Student: The target is glutamyl-tRNA amidotransferase from Candidatus Collierbacteria, possibly just one domain: MTLFDQIKTDVTRAQKERNSGLLNVLRLLVSELKYKEIDSAGNLTDDLVVGVLQKEAKKRQESIDIYTKVGDSTRADAERYELEAINSYLPKMMTETEVEAEVDKIANTSSLRGGQLVGVAMGKLRGKADGGLVAKIVNQKYGK

The starting design is a 63-residue minibinder: SNEEIEKLYRKIDEAIEMLIKLYQSEPGSERDRERREELIESTEEALSQAIRELAEEERRESQ

A model of the two together, with the target as the first chain:
Amino acid sequence: MTLFDQIKTDVTRAQKERNSGLLNVLRLLVSELKYKEIDSAGNLTDDLVVGVLQKEAKKRQESIDIYTKVGDSTRADAERYELEAINSYLPKMMTETEVEAEVDKIANTSSLRGGQLVGVAMGKLRGKADGGLVAKIVNQKYGK
Amino acid sequence: SNEEIEKLYRKIDEAIEMLIKLYQSEPGSERDRERREELIESTEEALSQAIRELAEEERRESQ
């Protein structure tokens, strides 16, 4: 069962359970994924689905940041609800400690430093870690 | 106080910067356009409130 199939199944469950808040989020996700499916000539892999979900999650996080800054907690909470629903389908993102451990492992086995280490670490950790966090750790510990 | 006045100027500058970015954004879908409109509405209300508070604080400092 693909990730897209799981999301579509969850639409049906949310409708049966009359969970209108979740249903609204999931219908939006299915709409975006159908556009992506067309753009990929019907070849919608789980990796492509994750990419769409990450993009949608980023939109909600940016809105949360603005609403929080301007003091609109009601709208911030609504966006946060949507973000949590989207994140439930995404792989767990690595913590700073976990990223540091992986960067250390790459550095110690490869002897890479600086920009070369950034490139390899970002490539290896793509989709699992924030690229800014990877670059920060490399620069702090291995920037020479 | 002068500290409150400077805080209010910073709030105003930040709200204006946010509005400029929001008006320059290009929403890709109808839902994204609706989200932008809600963000603009909330930010404009915050700007209006900060401007009112600044005027009130300046009156206090001049008394």

Where does it sit?

Tutor: On a mostly helical site, where the target's I66, Y67 and V70 offer nonpolar surface among charged residues such as K59, K69, R75 and E79. All structures and outcomes here are predictions, not experimental measurements.

Student: Round 1 makes the substitutions E38->Q and A46->V in binder helix 2. E38 has a backbone hydrogen bond with target R75 and lies near target E79; A46 rests on target V70. Is this a stronger predicted partner than the start?

Tutor: No, a weaker one. No reliable pose emerges, so neither substitution can be singled out.

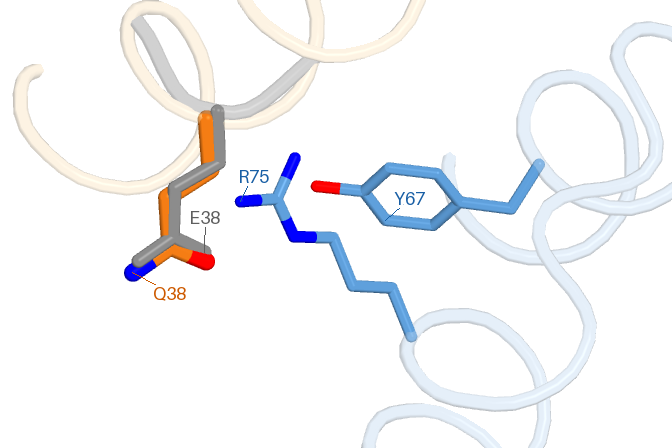
E38->Q near target Y67 and R75, with the old side chain gray, the new one orange and target residues blue. Dashes in these pictures mark polar contacts in a single prediction; the discussion ignores those that don't recur across predictions.

Student: Round 2 tries R35->Y in helix 2, where arginine forms a salt bridge with target E79, near target R60. Is it expected to hold on as well?

Tutor: No, less well, and its placement is uncertain. Losing the charge pair is a plausible cause.

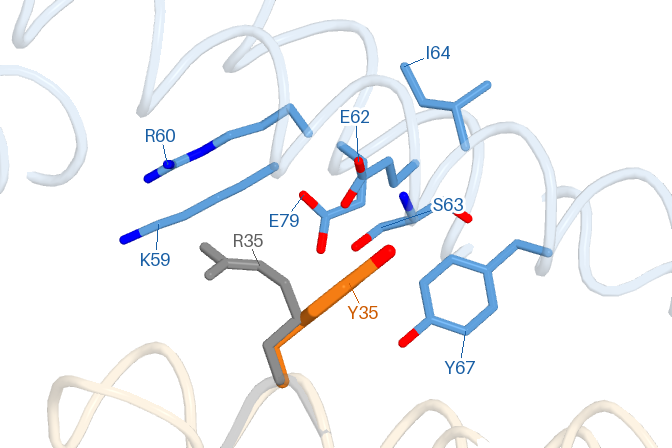
R35->Y, overlaid on the earlier pose, near target R60, S63 and E79.

Student: In round 3, how is predicted binding affected by S42->A? This helix 2 serine lies against target Y67 and D72, hydrogen bonding to D72 and R75.

Tutor: Positively, making this the running best. Alanine keeps the contact with target Y67 without those hydrogen bonds. A methyl group probably suits the aromatic neighbour better than a hydroxyl, which is costly to bury.

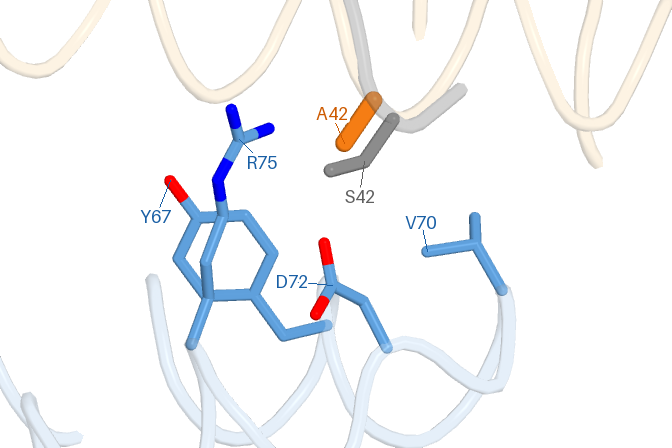
S42->A beside target Y67, V70, D72 and R75.

Student: Consider E38->R for round 4, replacing the glutamate with the backbone bond to target R75. Does it raise, lower or preserve modelled binding?

Tutor: Raises it, so it carries forward. Arginine only grazes target Y67, R75 and E79, so the benefit may come from removing a negative charge near E79 and supplying a positive one.

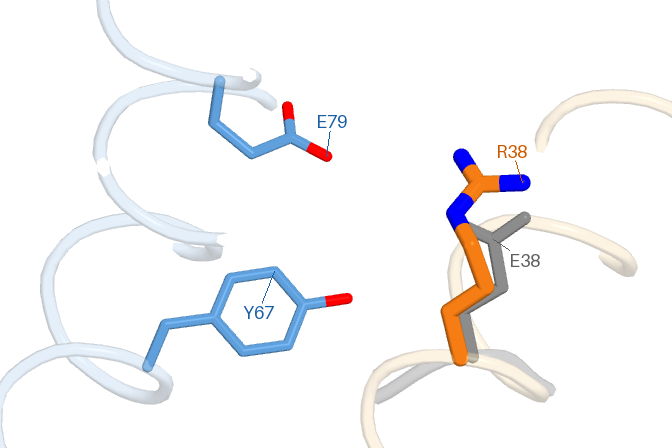
E38->R near target Y67 and E79.

Student: Round 5 is T43->S in helix 2, where threonine leans on target V70. Would you expect it to destabilise the complex?

Tutor: Yes, the complex is likely destabilised. Serine only brushes target I66 and V70. The lost methyl probably costs some packing, even though binder M18 now reaches that valine.

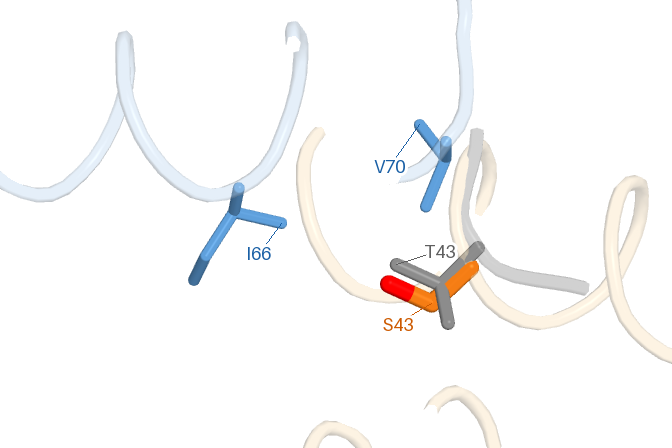
T43->S beside target I66 and V70.

Student: Round 6 combines A15->I and K21->M in helix 1, where neither residue steadily contacts the target. Does that give a stronger predicted partner than the running best?

Tutor: Yes, a stronger one, and both are kept. I15 has no lasting contact, while M21 lightly touches target I66. Extra nonpolar surface may help, but these contacts explain little.

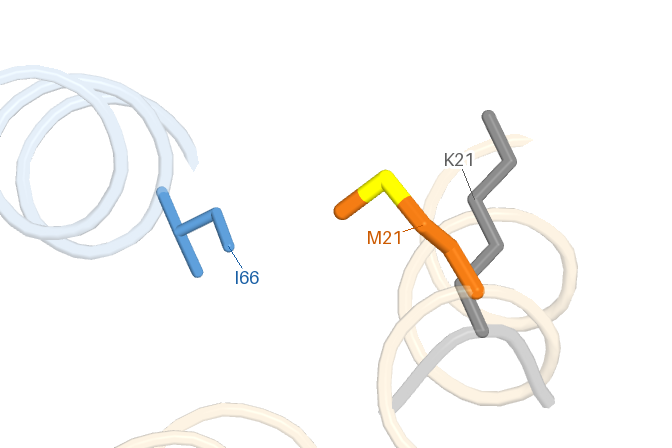
K21->M near target I66.

Student: Round 7 pairs S25->R, at a loop position without steady contact, with A46->G, whose alanine sits on target V70. Does the modelled variant hold on as well as before?

Tutor: No, less well. R25 forms a salt bridge with target E62 and I15 reaches target V70, but glycine scarcely meets that valine. Binder D32 also loses its packing on target K59, and R38 its backbone bond to target R75. The losses may outweigh the gains.

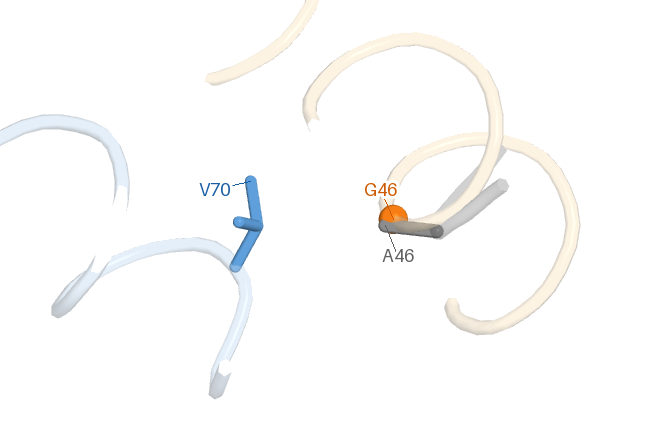
A46->G beside target V70.

Student: In round 8, how does L19->I affect predicted binding? This helix 1 leucine has no regular target contact.

Tutor: It doesn't, really, so leucine stays. Binder M18 gains contact with target V70, but isoleucine itself remains off the interface, which probably explains the tolerance.

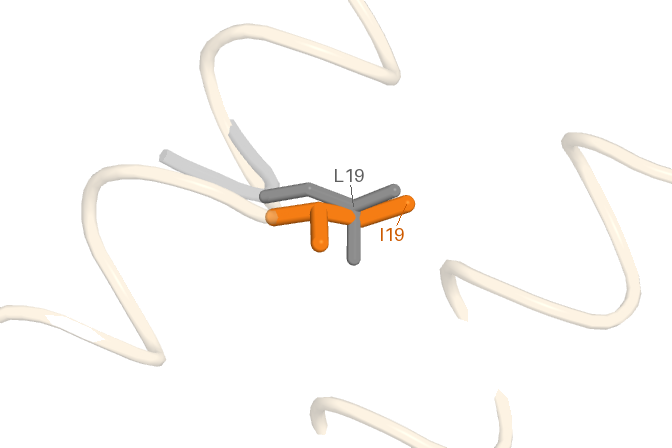
L19->I, with no target residue near enough to draw.

Student: Take M18->W for round 9. This helix 1 methionine lies across target I66 and K69. Does computed binding rise, fall or hold?

Tutor: It falls sharply. Tryptophan meets target K69 and V70 but gives up I66. Its large, rigid ring probably cannot settle where methionine fits.

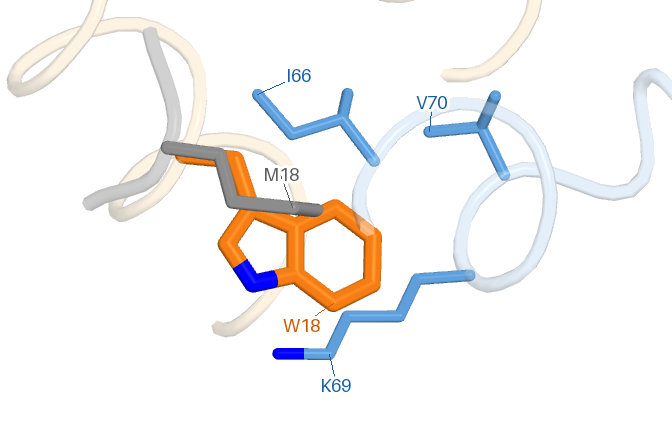
M18->W beside target I66, K69 and V70.

Student: Round 10 tries S25->R alone, replacing the loop serine that lacks a steady partner. Would you expect a less stable complex?

Tutor: Yes, likely less stable, despite a salt bridge to target E62. An exposed charge pair may gain too little to repay restraining a long side chain.

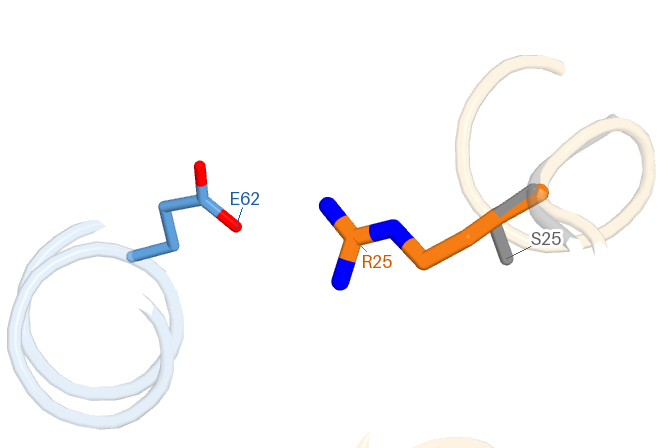
S25->R near target E62.

Student: Round 11 combines S29->R and R35->M. Loop residue S29 has no steady contact; R35 pairs with target E79 and E82, near target R60. Is a stronger partner predicted?

Tutor: No, a far weaker one, with no dependable pose. Methionine cannot form those salt bridges, which fits round 2, although S29->R may contribute too.

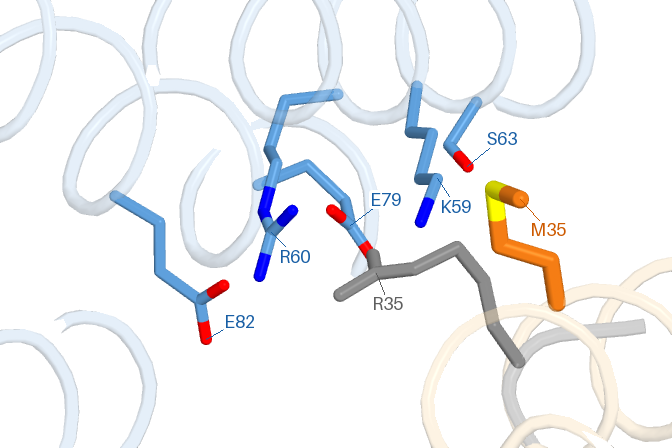
R35->M, overlaid on the earlier pose, near target R60, E79 and E82.

Student: Round 12 makes R31->K in helix 2, where arginine rests against target L28. Is the variant expected to hold on as well?

Tutor: Yes, about as well, and the running best retains arginine. Lysine also rests on target L28, suggesting that either hydrocarbon stem will do.

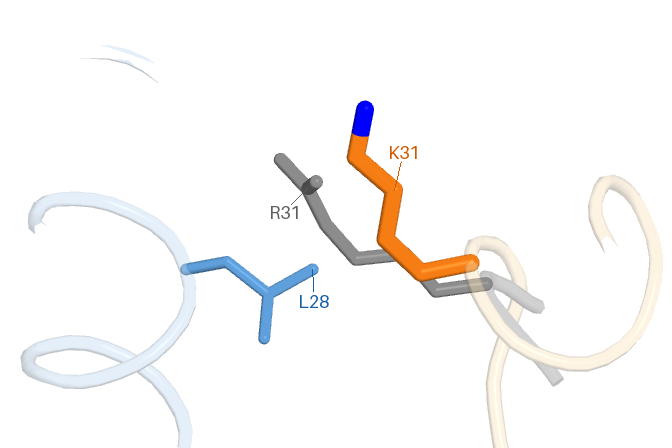
R31->K beside target L28.

Student: Round 13 is R38->E, replacing the arginine that has a backbone bond with target R75. How is modelled binding affected?

Tutor: Negatively. Glutamate just skims target Y67 and R75, though binder L39 gains a backbone bond to that tyrosine. This mirrors round 4 and suggests that an acid is unwelcome near target E79.

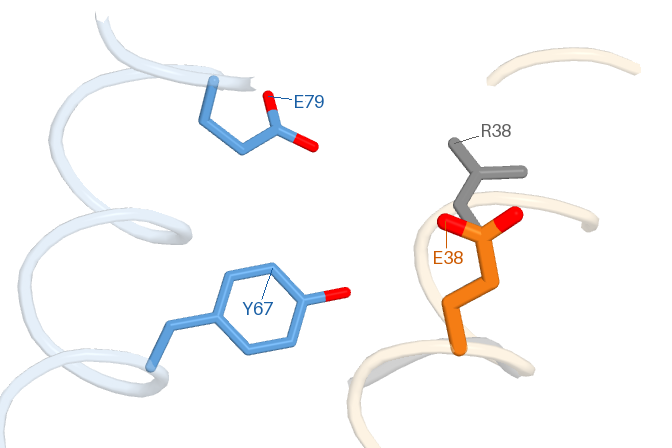
R38->E near target Y67 and E79.

Student: Consider L39->Y for round 14. This helix 2 leucine nestles among target S63, I66 and Y67. Does the substitution raise, lower or preserve predicted binding?

Tutor: Lowers it greatly, leaving no trustworthy pose. Tyrosine may be too bulky or too polar for that hollow.

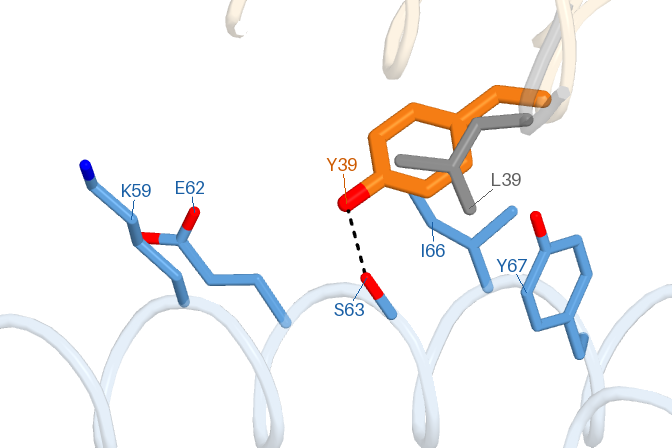
L39->Y near target S63, I66 and Y67.

Student: Round 15 makes M21->K and R38->Q. M21 grazes target I66, and R38 has its backbone bond to target R75. Would you expect destabilisation?

Tutor: Yes, that is the prediction. Lysine has no steady contact, and glutamine only brushes target Y67 and R75. Losing either the nonpolar touch at 21 or the positive charge at 38 could be responsible.

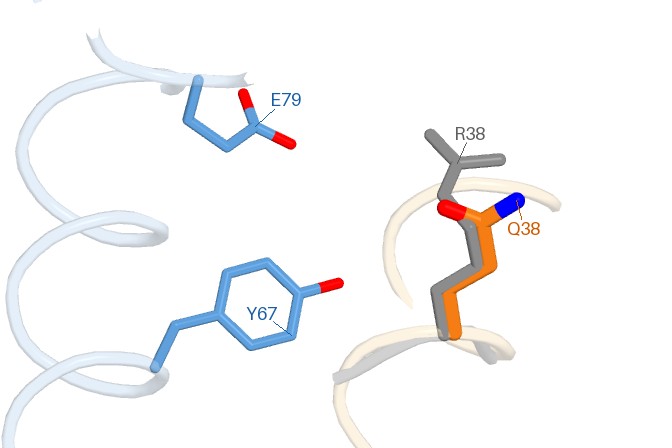
R38->Q near target Y67 and E79.

Student: Round 16 tries L39->F, again replacing the leucine against target S63, I66 and Y67. Does the target get a stronger predicted partner?

Tutor: No, a much weaker one that cannot be placed with confidence. Phenylalanine lacks tyrosine's hydroxyl, so the ring's size and shape are the likelier problem in both rounds.

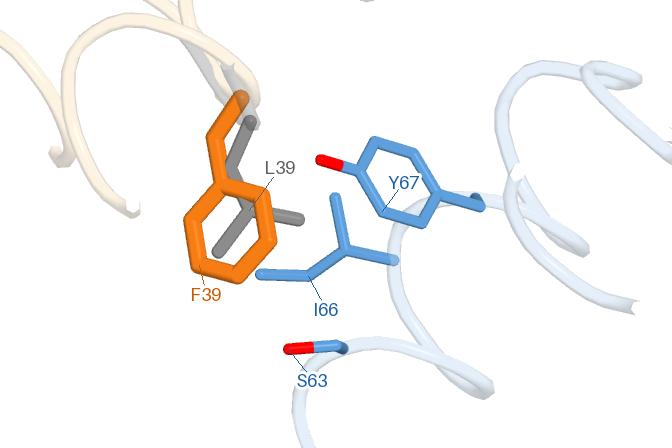
L39->F near target S63, I66 and Y67.

Student: Round 17 combines M18->I, I20->K, T43->S and A46->G. M18 contacts target I66 and K69, I20 in helix 1 has no steady contact, and T43 and A46 meet target V70. Is this variant expected to hold on as well?

Tutor: Yes, and even better, so all four are kept. I18 retains target I66 and K69, K20 stays off the interface, and S43 and G46 only graze target V70, with S43 also brushing target I66. Binder E14 and I15 now lean on target K69 and V70 respectively, and binder R31 hydrogen bonds to target S31, while binder D32 stops packing against target K59.

T43->S fares worse alone, as does the earlier pair containing A46->G, so context seems to matter. Smaller helix 2 side chains may let helix 1 settle closer, but no single substitution can take the credit.

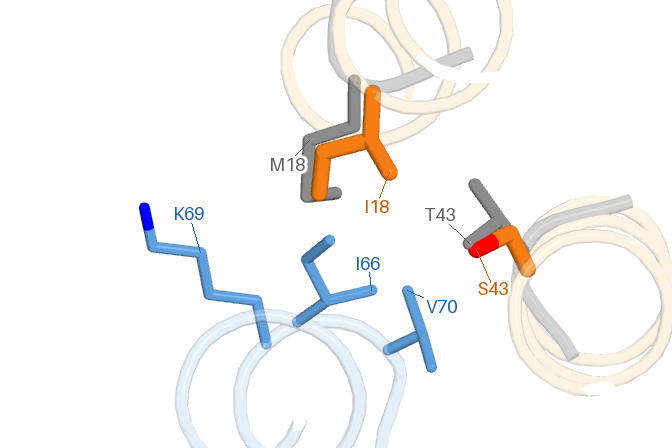
M18->I and T43->S near target I66, K69 and V70.

Student: Which design is best overall?

Tutor: The one from round 17, predicted to bind far better than the start, with a confidently modelled interface. It carries A15->I, M18->I, I20->K, K21->M, E38->R, S42->A, T43->S and A46->G: SNEEIEKLYRKIDEIIEILKMLYQSEPGSERDRERRERLIEASEEGLSQAIRELAEEERRESQ

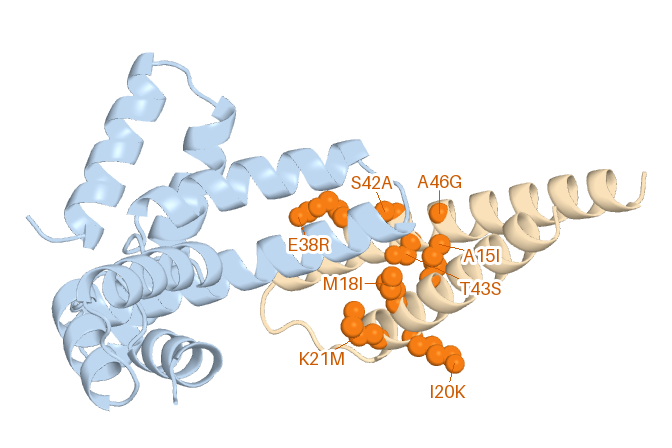
The final complex, with the target pale blue, the binder pale orange and side chains that differ from the start as orange spheres.

Student: What does this target want from a binder?

Tutor: The predictions favor a compact nonpolar centre: leucine at 39 against target S63, I66 and Y67, and alanine at 42 against target Y67 and D72. Alongside, the best design places isoleucine at 18 on target I66 and K69, and at 15 on target V70.

Around that centre, they favor arginine at 35, paired with target E79, and arginine over glutamate at 38. Binder E14, D32 and E41 form salt bridges with target K69, K59 and R75 respectively, though no round tests them. Binder R31 reaches target L28, S31 and E32, and lysine does about as well there when tried.

They disfavor aromatic rings at 18 and 39, uncharged replacements at 35 and arginine at 25. Trimming 43 and 46 comes out ahead only in combination with the substitutions at 18 and 20.